The starting design was an antibody Fv modelled against a cyanobacterial acyl carrier protein, with both of its chains lying across a largely helical face of the target.

Target sequence: MNTFESIQNTIYDVILMVIPYIEPEELQEDTDIFSLGLDSVNAMRLILHLQTEFGIGFGTADINFENFKTIANIARTVEQKVMLEMVSV

Starting design: VH: EVKLVESGGGLVQPGGSLKLSCATSGFTVGHHKMYWVRQNSEKRLEWVAFIMPILDRKFYADIVKGRFTISRDNAKNTLYLQMSRLKSEDTAMYYCTRYSRYSSSSSGRLVYRYDWGQGTLVTVSA VL: DIQMTQTTSSLSASLGDRVTISCRASQDIFGLLNWYQQKPDGTVKLLIFYADNLESGVPSRFSGSGSGTDYSLTISNLEQEDIATYFCQQYVNKSATFGGGTKLEIL

Predicted complex (target, then binder):
């Protein structure tokens, strides 16, 4: 399993925990999670959990509908943040 | 069965160094987020350092940054904490912990798990 | 830093009682809170994660609740093995601060 797939799997697990009314069958890598009823409170909880799970910080430029629309988009954002933190150290 | 056993604690003078070890079994140490957590004589708990499974990224509490180094040896399945320039406030029981996540087979929902060792005592005293 | 306060440092109760242990955060932590049990021999285990989710194998007499800055651990039908110190911990950021602990004793 490659690093990107590992990131996607973690995001999948976190979404199901934070947003308990989503059934596992409803959620795919390209599913629009806002269409599944993600509200602003659960979006904040998702962001915070992802920051802790991956040891990253999302800035204001990172937090937008396009970046958080799907698991694949979140995974790309996470991957970028992980790599930026490695380089800037 | 998951097992974590800390060792390497002892009495050391201020300014001294110690290297703690956490021998693990029942899992691959490189696949999990691993922590060092300490508890002082007043029973206060605080995390000290953690290491991520992705790219071995290392994180430290501000009070130990620059003095402590977390590392692991995947071949020996062992986590380490190298402590330098020790101070009296570093006196504590040091615990090794493993973070993991599982999907419940009955619900498909995420379950957190934290496995703790028994600790190893570090005493920093003149 | 987010400060976690457990104002009650020690609590006594009888077998079969319901007890509630409180934890207050210095700012909103959005439910990112764990509860740990430390037995008298020093062993520590996770009880509750994400404010109100039971860790696997934890008896259902334990429950968590709260939101915002105020969180609670409730133990129903208190049993002898529940003699322990209970700690809350926020995990909103890397500081990951713990409460000072609440020691539970059974009369």
């Amino acid at each position: 399993m490659n690093t990107f797939e590992s990131i996607q799997n973690t995001i999948y697990d976190v979404i199901l925990m934070v947003i308990p009314y989503i059934e596992p069958e409803e959620l795919q890598e390209d599913t629009d999670i806002f269409s599944l009823g993600l509200d602003s409170v659960n979006a904040m909880r998702l962001i915070l959990h992802l920051q802790t799970e991956f040891g990253i910080g999302f800035g204001t430029a990172d937090i937008n509908f396009e970046n958080f629309k799907t698991i694949a988009n979140i995974a790309r954002t996470v991957e970028q943040k992980v790599m930026l933190e490695m380089v800037s150290v | 069965e998951v097992k974590l056993v800390e060792s390497g604690g002892g009495l050391v003078q201020p300014g001294g160094s110690l290297k703690l070890s956490c021998a693990t079994s029942g899992f691959t140490v490189g696949h999990h987020k691993m922590y060092w957590v300490r508890q002082n004589s007043e029973k206060r708990l605080e995390w000290v350092a953690f290491i991520m499974p992705i790219l071995d990224r290392k994180f430290y509490a501000d009070i130990v940054k620059g003095r402590f180094t977390i590392s692991r040896d995947n071949a020996k399945n062992t986590l380490y904490l190298q402590m330098s320039r020790l101070k009296s406030e570093d006196t504590a029981m040091y615990y090794c912990t493993r973070y993991s996540r599982y999907s419940s087979s009955s619900s498909g929902r995420l379950v957190y798990r934290y496995d703790w060792g028994q600790g190893t005592l570090v005493t920093v005293s003149a | 830093d987010i400060q976690m306060t457990q104002t009650t440092s020690s609590l006594s109760a009888s077998l079969g009682d319901r007890v509630t242990i409180s934890c207050r955060a210095s700012q909103d932590i959005f439910g990112l809170l764990n509860w740990y049990q430390q037995k008298p021999d020093g062993t520590v285990k996770l009880l509750i994660f994400y404010a109100d989710n039971l860790e696997s194998g934890v008896p259902s007499r334990f429950s968590g609740s709260g939101s915002g800055t105020d969180y609670s651990l409730t133990i129903s039908n208190l049993e002898q093995e529940d003699i322990a110190t209970y700690f809350c911990q926020q995990y909103v950021n890397k500081s990951a601060t713990f409460g000072g602990g609440t020691k539970l004793e059974i009369l």

Residues are numbered sequentially along each chain, not by an antibody scheme. All structures and outcomes here are computed predictions, and none has been checked by experiment.

The heavy-chain CDR-H2 sat against the target's Phe54, Gly55 and C-terminal helix, while CDR-H3 ran from the target's Glu53 across Thr10, Asp13 and Met17 to the loop around Pro20. The light chain covered the target's Met17, Val18, Met44, Leu48 and His49, mostly with aromatic and aliphatic side chains. Each step was made on the best design so far, the reference, and compared with it.

The first step changed heavy-chain Arg57 to Trp, and predicted binding deteriorated sharply. From CDR-H2, the arginine had hydrogen-bonded to the backbone of the target's Phe54 and Gly55, lain against Val82 and Met86, and formed a salt bridge with Glu85. The variant could not be placed reliably on the target, so its contacts are unknown. A rigid, neutral indole probably could not replace that combination of reach, charge and hydrogen bonding.

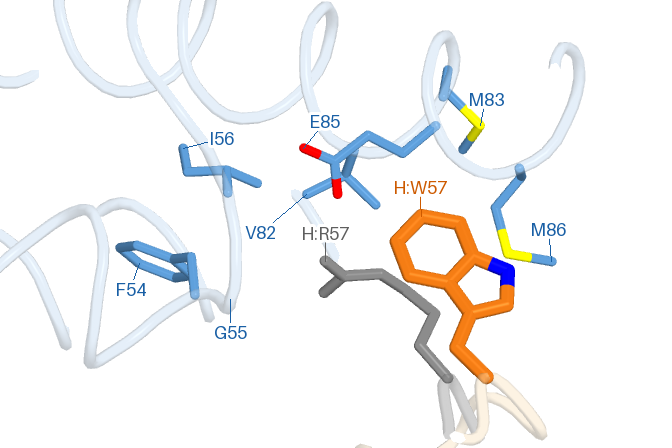
Heavy-chain Arg57 to Trp, laid onto the earlier pose, with the old side chain gray, the new one orange and target residues including Phe54, Gly55 and Glu85 blue. Throughout, dashed lines are the polar contacts of just the one model drawn; the text counts only contacts that most of the models share.

Changing heavy-chain Met52 to Gly was predicted to make the antibody stick much less tightly. This CDR-H2 methionine had rested against the target's Phe54, and again the variant had no dependable docked position. Glycine would remove that hydrophobic contact and might also loosen the loop.

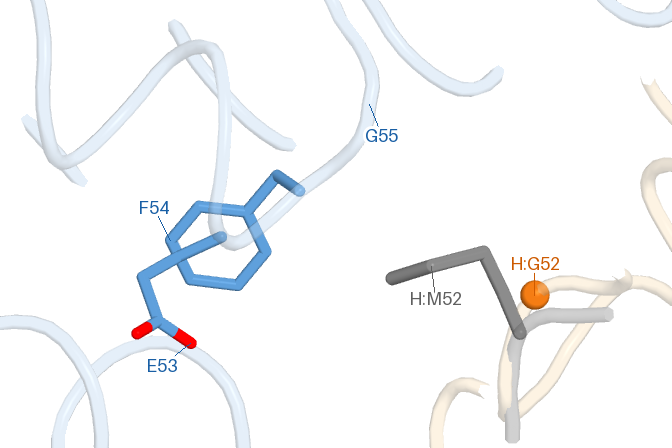
Heavy-chain Met52 to Gly, laid onto the earlier pose, beside the target's Glu53, Phe54 and Gly55.

With light-chain Tyr50 changed to Ala, the binder was expected to fall far short of the reference. The CDR-L2 ring had spanned the target's Met17, Val18 and His49, and without it the placement of the antibody became uncertain. A methyl group was presumably too small to cover that patch.

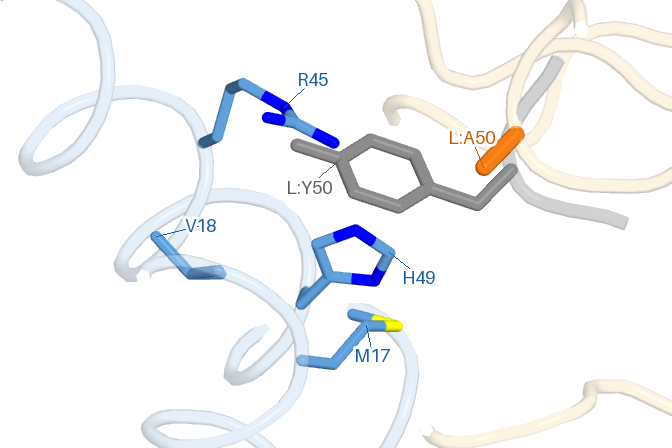
Light-chain Tyr50 to Ala near the target's Met17, Val18 and His49.

Heavy-chain Ser103 to Arg helped predicted binding. The serine, in CDR-H3, had only grazed the target's Asp13, whereas arginine formed a salt bridge with it, and heavy-chain Arg101 gained one to the same aspartate. Better charge pairing around this carboxylate is the likely explanation. The variant became the reference.

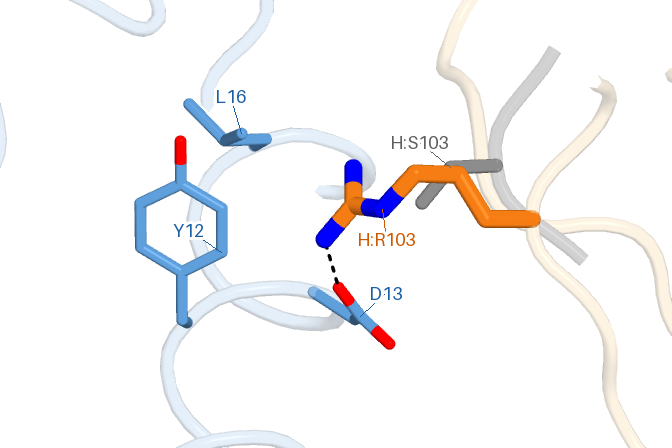
Heavy-chain Ser103 to Arg beside the target's Tyr12, Asp13 and Leu16.

When heavy-chain Thr28 was changed to Asn, the modelled antibody bound about as strongly as the reference. Neither residue made lasting contact with the target from this CDR-H1 position, so the polar exchange apparently had little to act on. Threonine stayed.

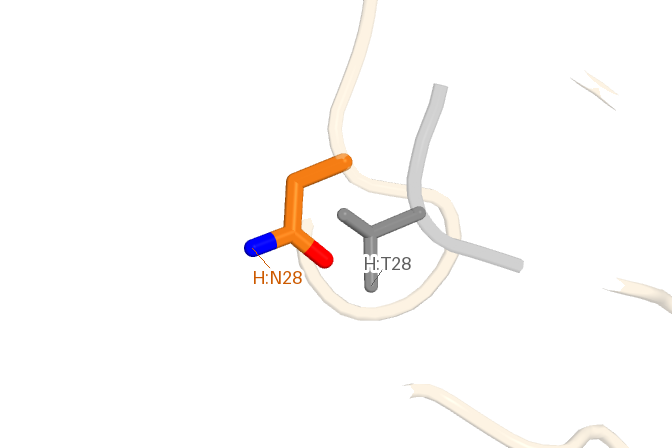
Heavy-chain Thr28 to Asn, with no target residue close enough to be drawn.

Set against the reference, the heavy-chain Leu110 to Val variant proved superior in computed binding. Leucine had touched the target's Asp13 and Met17 from CDR-H3, while valine kept only Asp13. The contacts do not explain the gain, though a β-branched residue may have restrained the loop. Valine was carried forward.

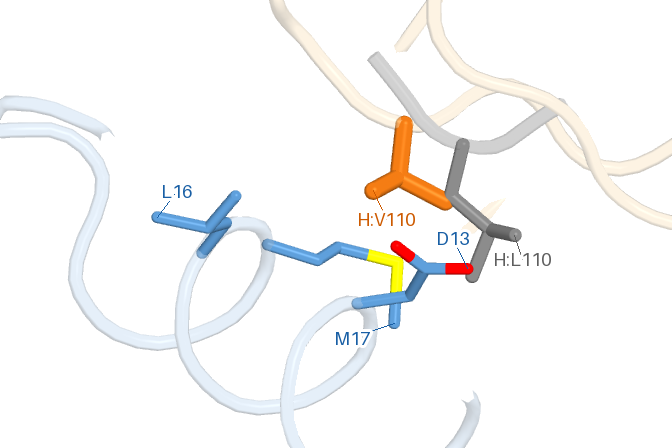
Heavy-chain Leu110 to Val next to the target's Asp13, Leu16 and Met17.

The next step took heavy-chain Val110 to Pro, and predicted binding improved. Proline kept the contact with the target's Asp13 and recovered Met17. Nearby, heavy-chain Arg103 settled against Asp13, and heavy-chain Arg109 picked up a salt bridge to Glu23 and a hydrogen bond to the Ile22 backbone, although heavy-chain Ile54 lost touch with the target's Ile7 and Phe54. Because proline restricts the backbone, I would infer that it held CDR-H3 in a favorable shape. This design became the reference.

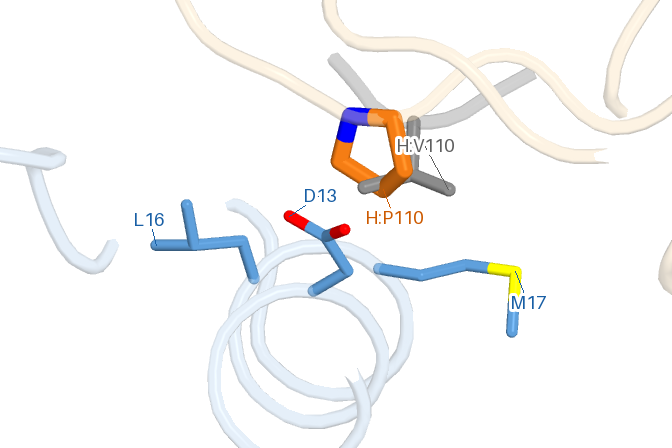
Heavy-chain Val110 to Pro next to the target's Asp13, Leu16 and Met17.

Light-chain Leu32 to Thr made the modelled antibody hold the target far less tightly. The CDR-L1 leucine had nestled against the target's Leu48 and His49, but threonine engaged neither, and light-chain Tyr91 lost its packing against Thr52. A new hydrogen bond from the light-chain Phe30 backbone to the target's Arg45 did not compensate. Threonine was probably too short and polar for this spot.

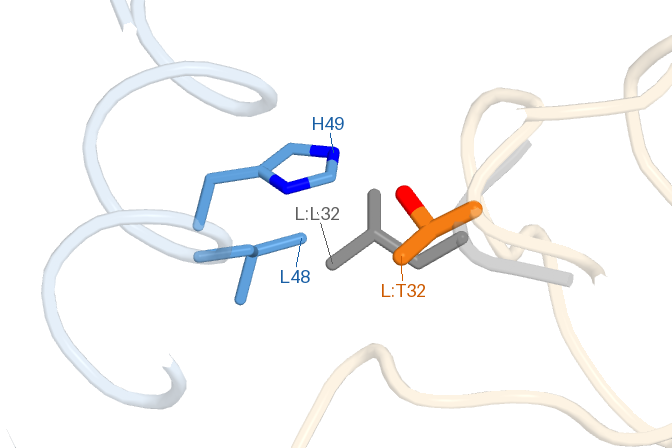
Light-chain Leu32 to Thr facing the target's Leu48 and His49.

With heavy-chain Arg109 changed to Tyr, the binder was expected to track the reference closely. From CDR-H3, arginine had hydrogen-bonded to the backbone of the target's Leu16, Pro20 and Ile22 and paired with Glu23. Tyrosine kept the Ile22 bond and laid its ring against Leu16 and Pro24, apparently an even trade of polar contacts for packing. Arginine was retained.

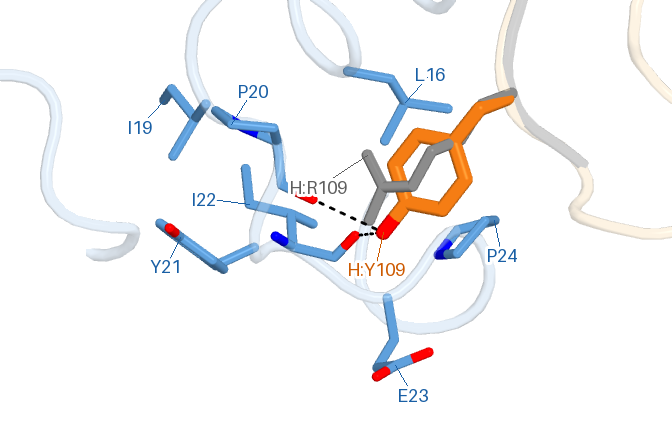
Heavy-chain Arg109 to Tyr among the target's Leu16, Pro20, Ile22, Glu23 and Pro24.

Heavy-chain Arg109 to Gly hindered predicted binding. The backbone hydrogen bonds and the salt bridge to the target's Glu23 disappeared, with nothing in their place. Taken with the tyrosine result, this suggested that the position needed a side chain able to reach the target's loop, though not necessarily a charged one.

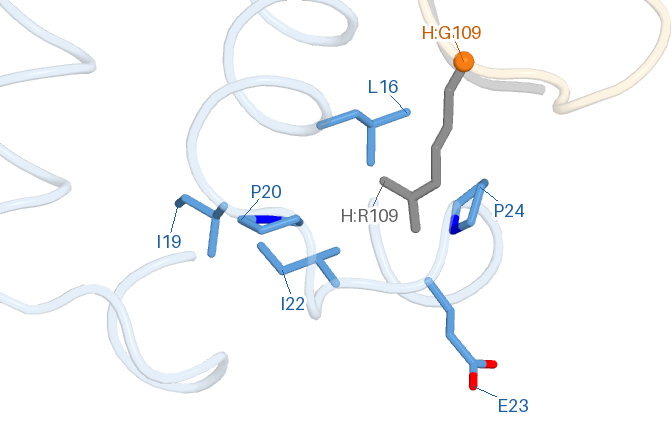
Heavy-chain Arg109 to Gly near the target's Leu16, Pro20, Ile22 and Glu23.

After heavy-chain Tyr112 was changed to Phe, computed binding was about as strong as before. Both rings lay against the target's Met17 from CDR-H3, so the hydroxyl seemed to contribute little. The reference kept its tyrosine.

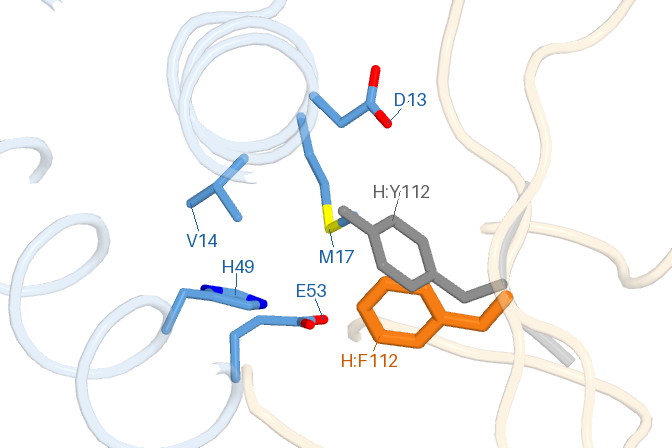
Heavy-chain Tyr112 to Phe near the target's Val14, Met17 and His49.

The light-chain Leu32 to Met variant was essentially indistinguishable from the reference in predicted binding. Methionine preserved the contacts with the target's Leu48 and His49, probably because it has enough nonpolar length. Light-chain Tyr91 lost its packing against Thr52 here too, so that loss alone was unlikely to explain the threonine result. Leucine stayed.

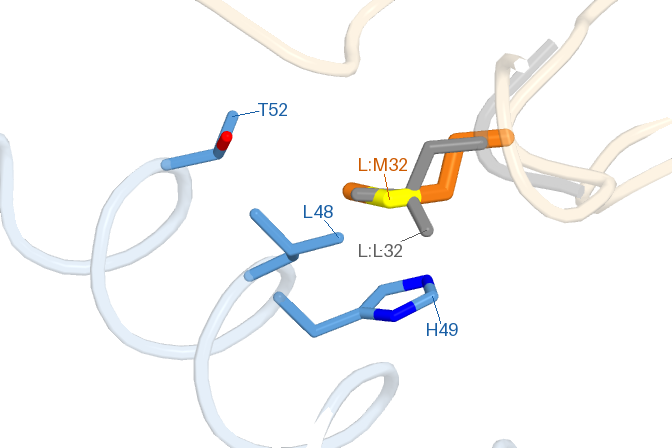
Light-chain Leu32 to Met facing the target's Leu48, His49 and Thr52.

Another step changed heavy-chain Tyr112 to Gly, and predicted binding deteriorated severely. Glycine only brushed the target's Met17, and neighboring contacts shifted. Heavy-chain Arg101 came to lie against Met17, heavy-chain Arg103 lost its packing with Tyr12 and Asp13, and heavy-chain Arg109 exchanged its Pro20 hydrogen bond for one to Ile19 while gaining packing with Leu16. The ring may therefore have braced CDR-H3 as well as covering the methionine.

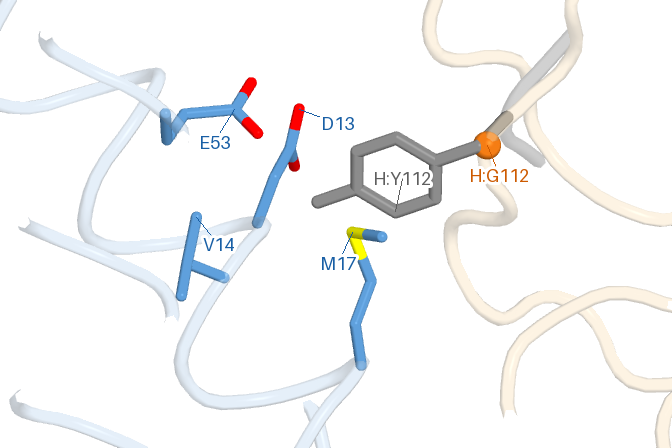
Heavy-chain Tyr112 to Gly near the target's Asp13, Val14 and Met17.

Heavy-chain Tyr112 to Arg was predicted to make the antibody stick far less tightly. Arginine formed a hydrogen bond to the target's His49 and a salt bridge with Glu53, but left Met17, as did light-chain Phe49. Heavy-chain Arg103 also lost its packing with Asp13, and heavy-chain Arg109 its bridge to Glu23. New polar contacts seemingly could not replace an aromatic ring over the methionine.

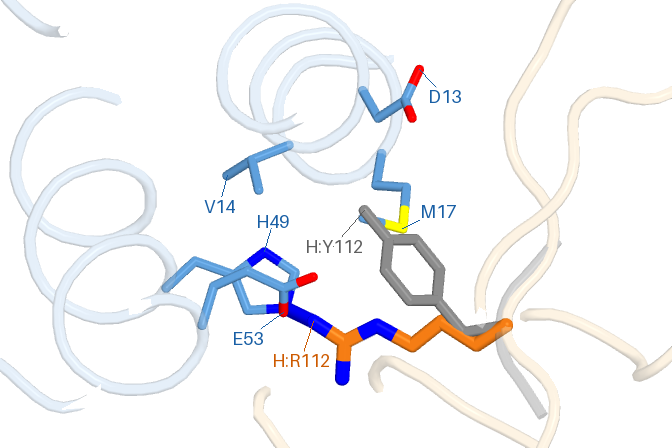
Heavy-chain Tyr112 to Arg near the target's Met17, His49 and Glu53.

With heavy-chain Arg101 changed to Gly, the binder was expected to underperform the reference badly. This CDR-H3 arginine had hydrogen-bonded to the target's Thr10 and formed salt bridges with Asp13 and Glu53, tying separate helices to the loop. Glycine offered none of this, and the losses spread to the heavy-chain Arg109 bridge with Glu23 and the light-chain Tyr50 contact with His49. The arginine probably anchored the middle of the interface.

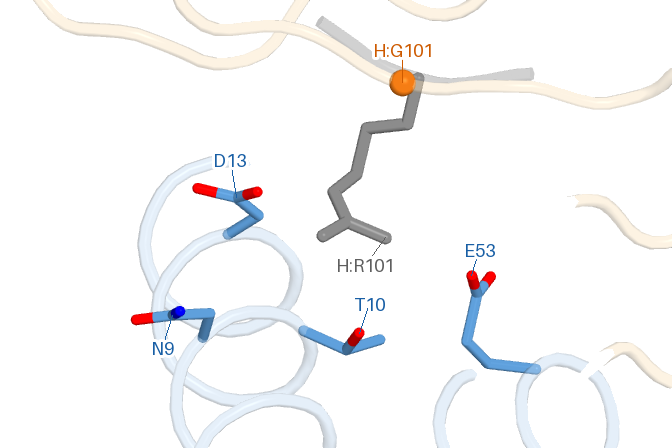
Heavy-chain Arg101 to Gly near the target's Thr10, Asp13 and Glu53.

Heavy-chain Lys33 to Tyr greatly hindered computed binding. The CDR-H1 lysine had hydrogen-bonded to the backbone of the target's Thr52, whereas tyrosine lay against Glu53 and bonded to its backbone instead. Heavy-chain Pro110 gained contact with Leu16, and light-chain Tyr50 lost His49. That exchange does not fully explain so large a drop, but a slim cation may suit the carbonyls at this helix end better than a bulky ring.

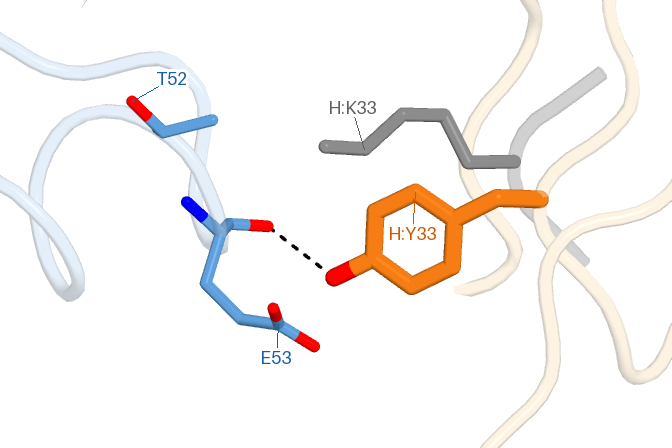
Heavy-chain Lys33 to Tyr beside the target's Thr52 and Glu53.

When light-chain Lys94 was changed to Arg, the modelled antibody bound about as strongly as the reference. The CDR-L3 lysine had made no persistent contact, while arginine reached the target's Gly55 backbone and formed a salt bridge with Glu85. Heavy-chain Arg57 already engaged both, which may be why the additions brought no clear benefit. Lysine stayed.

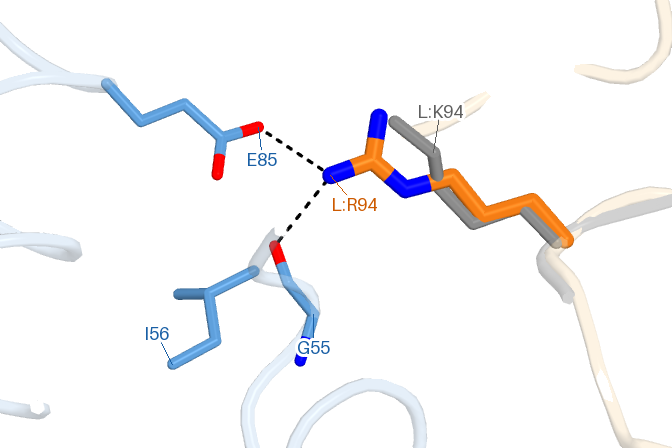
Light-chain Lys94 to Arg near the target's Gly55, Ile56 and Glu85.

The best design overall carried heavy-chain Ser103 to Arg and heavy-chain Leu110 to Pro, the latter reached through valine. It was predicted to bind far better than the start, with a confidently modelled interface.

Final design: VH: EVKLVESGGGLVQPGGSLKLSCATSGFTVGHHKMYWVRQNSEKRLEWVAFIMPILDRKFYADIVKGRFTISRDNAKNTLYLQMSRLKSEDTAMYYCTRYSRYRSSSSGRPVYRYDWGQGTLVTVSA VL: DIQMTQTTSSLSASLGDRVTISCRASQDIFGLLNWYQQKPDGTVKLLIFYADNLESGVPSRFSGSGSGTDYSLTISNLEQEDIATYFCQQYVNKSATFGGGTKLEIL

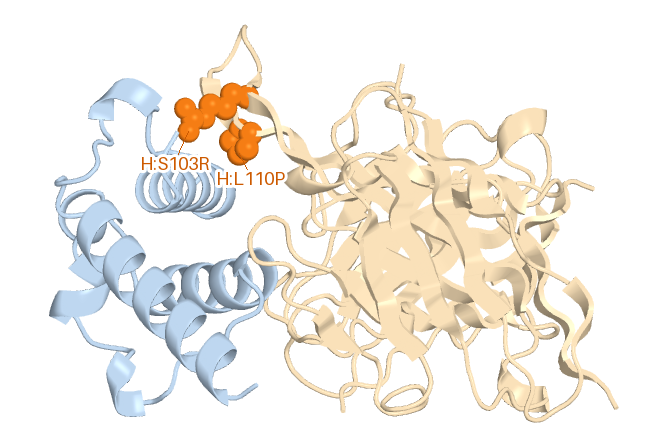
The whole final complex, with the target pale blue, the binder pale orange and side chains that differ from the start as orange spheres.

On this target, the predictions favored positive side chains that could reach the acidic residues and exposed backbone: heavy-chain Arg101 between Asp13 and Glu53, heavy-chain Arg103 at Asp13, heavy-chain Arg57 at Gly55 and Glu85, and heavy-chain Lys33 at Thr52. The nonpolar patches called for an aromatic ring at heavy-chain 112 over Met17, light-chain Tyr50 across Met17, Val18 and His49, leucine or methionine at light-chain 32 against Leu48, and heavy-chain Met52 against Phe54. Heavy-chain 110 did best as proline, while heavy-chain 109 accepted arginine or tyrosine.

The predictions argued against trimming these contacts to glycine, alanine or a short polar residue, putting bulky rings at heavy-chain 33 or 57, or trading the ring over the target's Met17 for a charge. An added salt bridge was favored at the target's Asp13, but brought no clear gain at Glu85 and did not make up for lost packing elsewhere.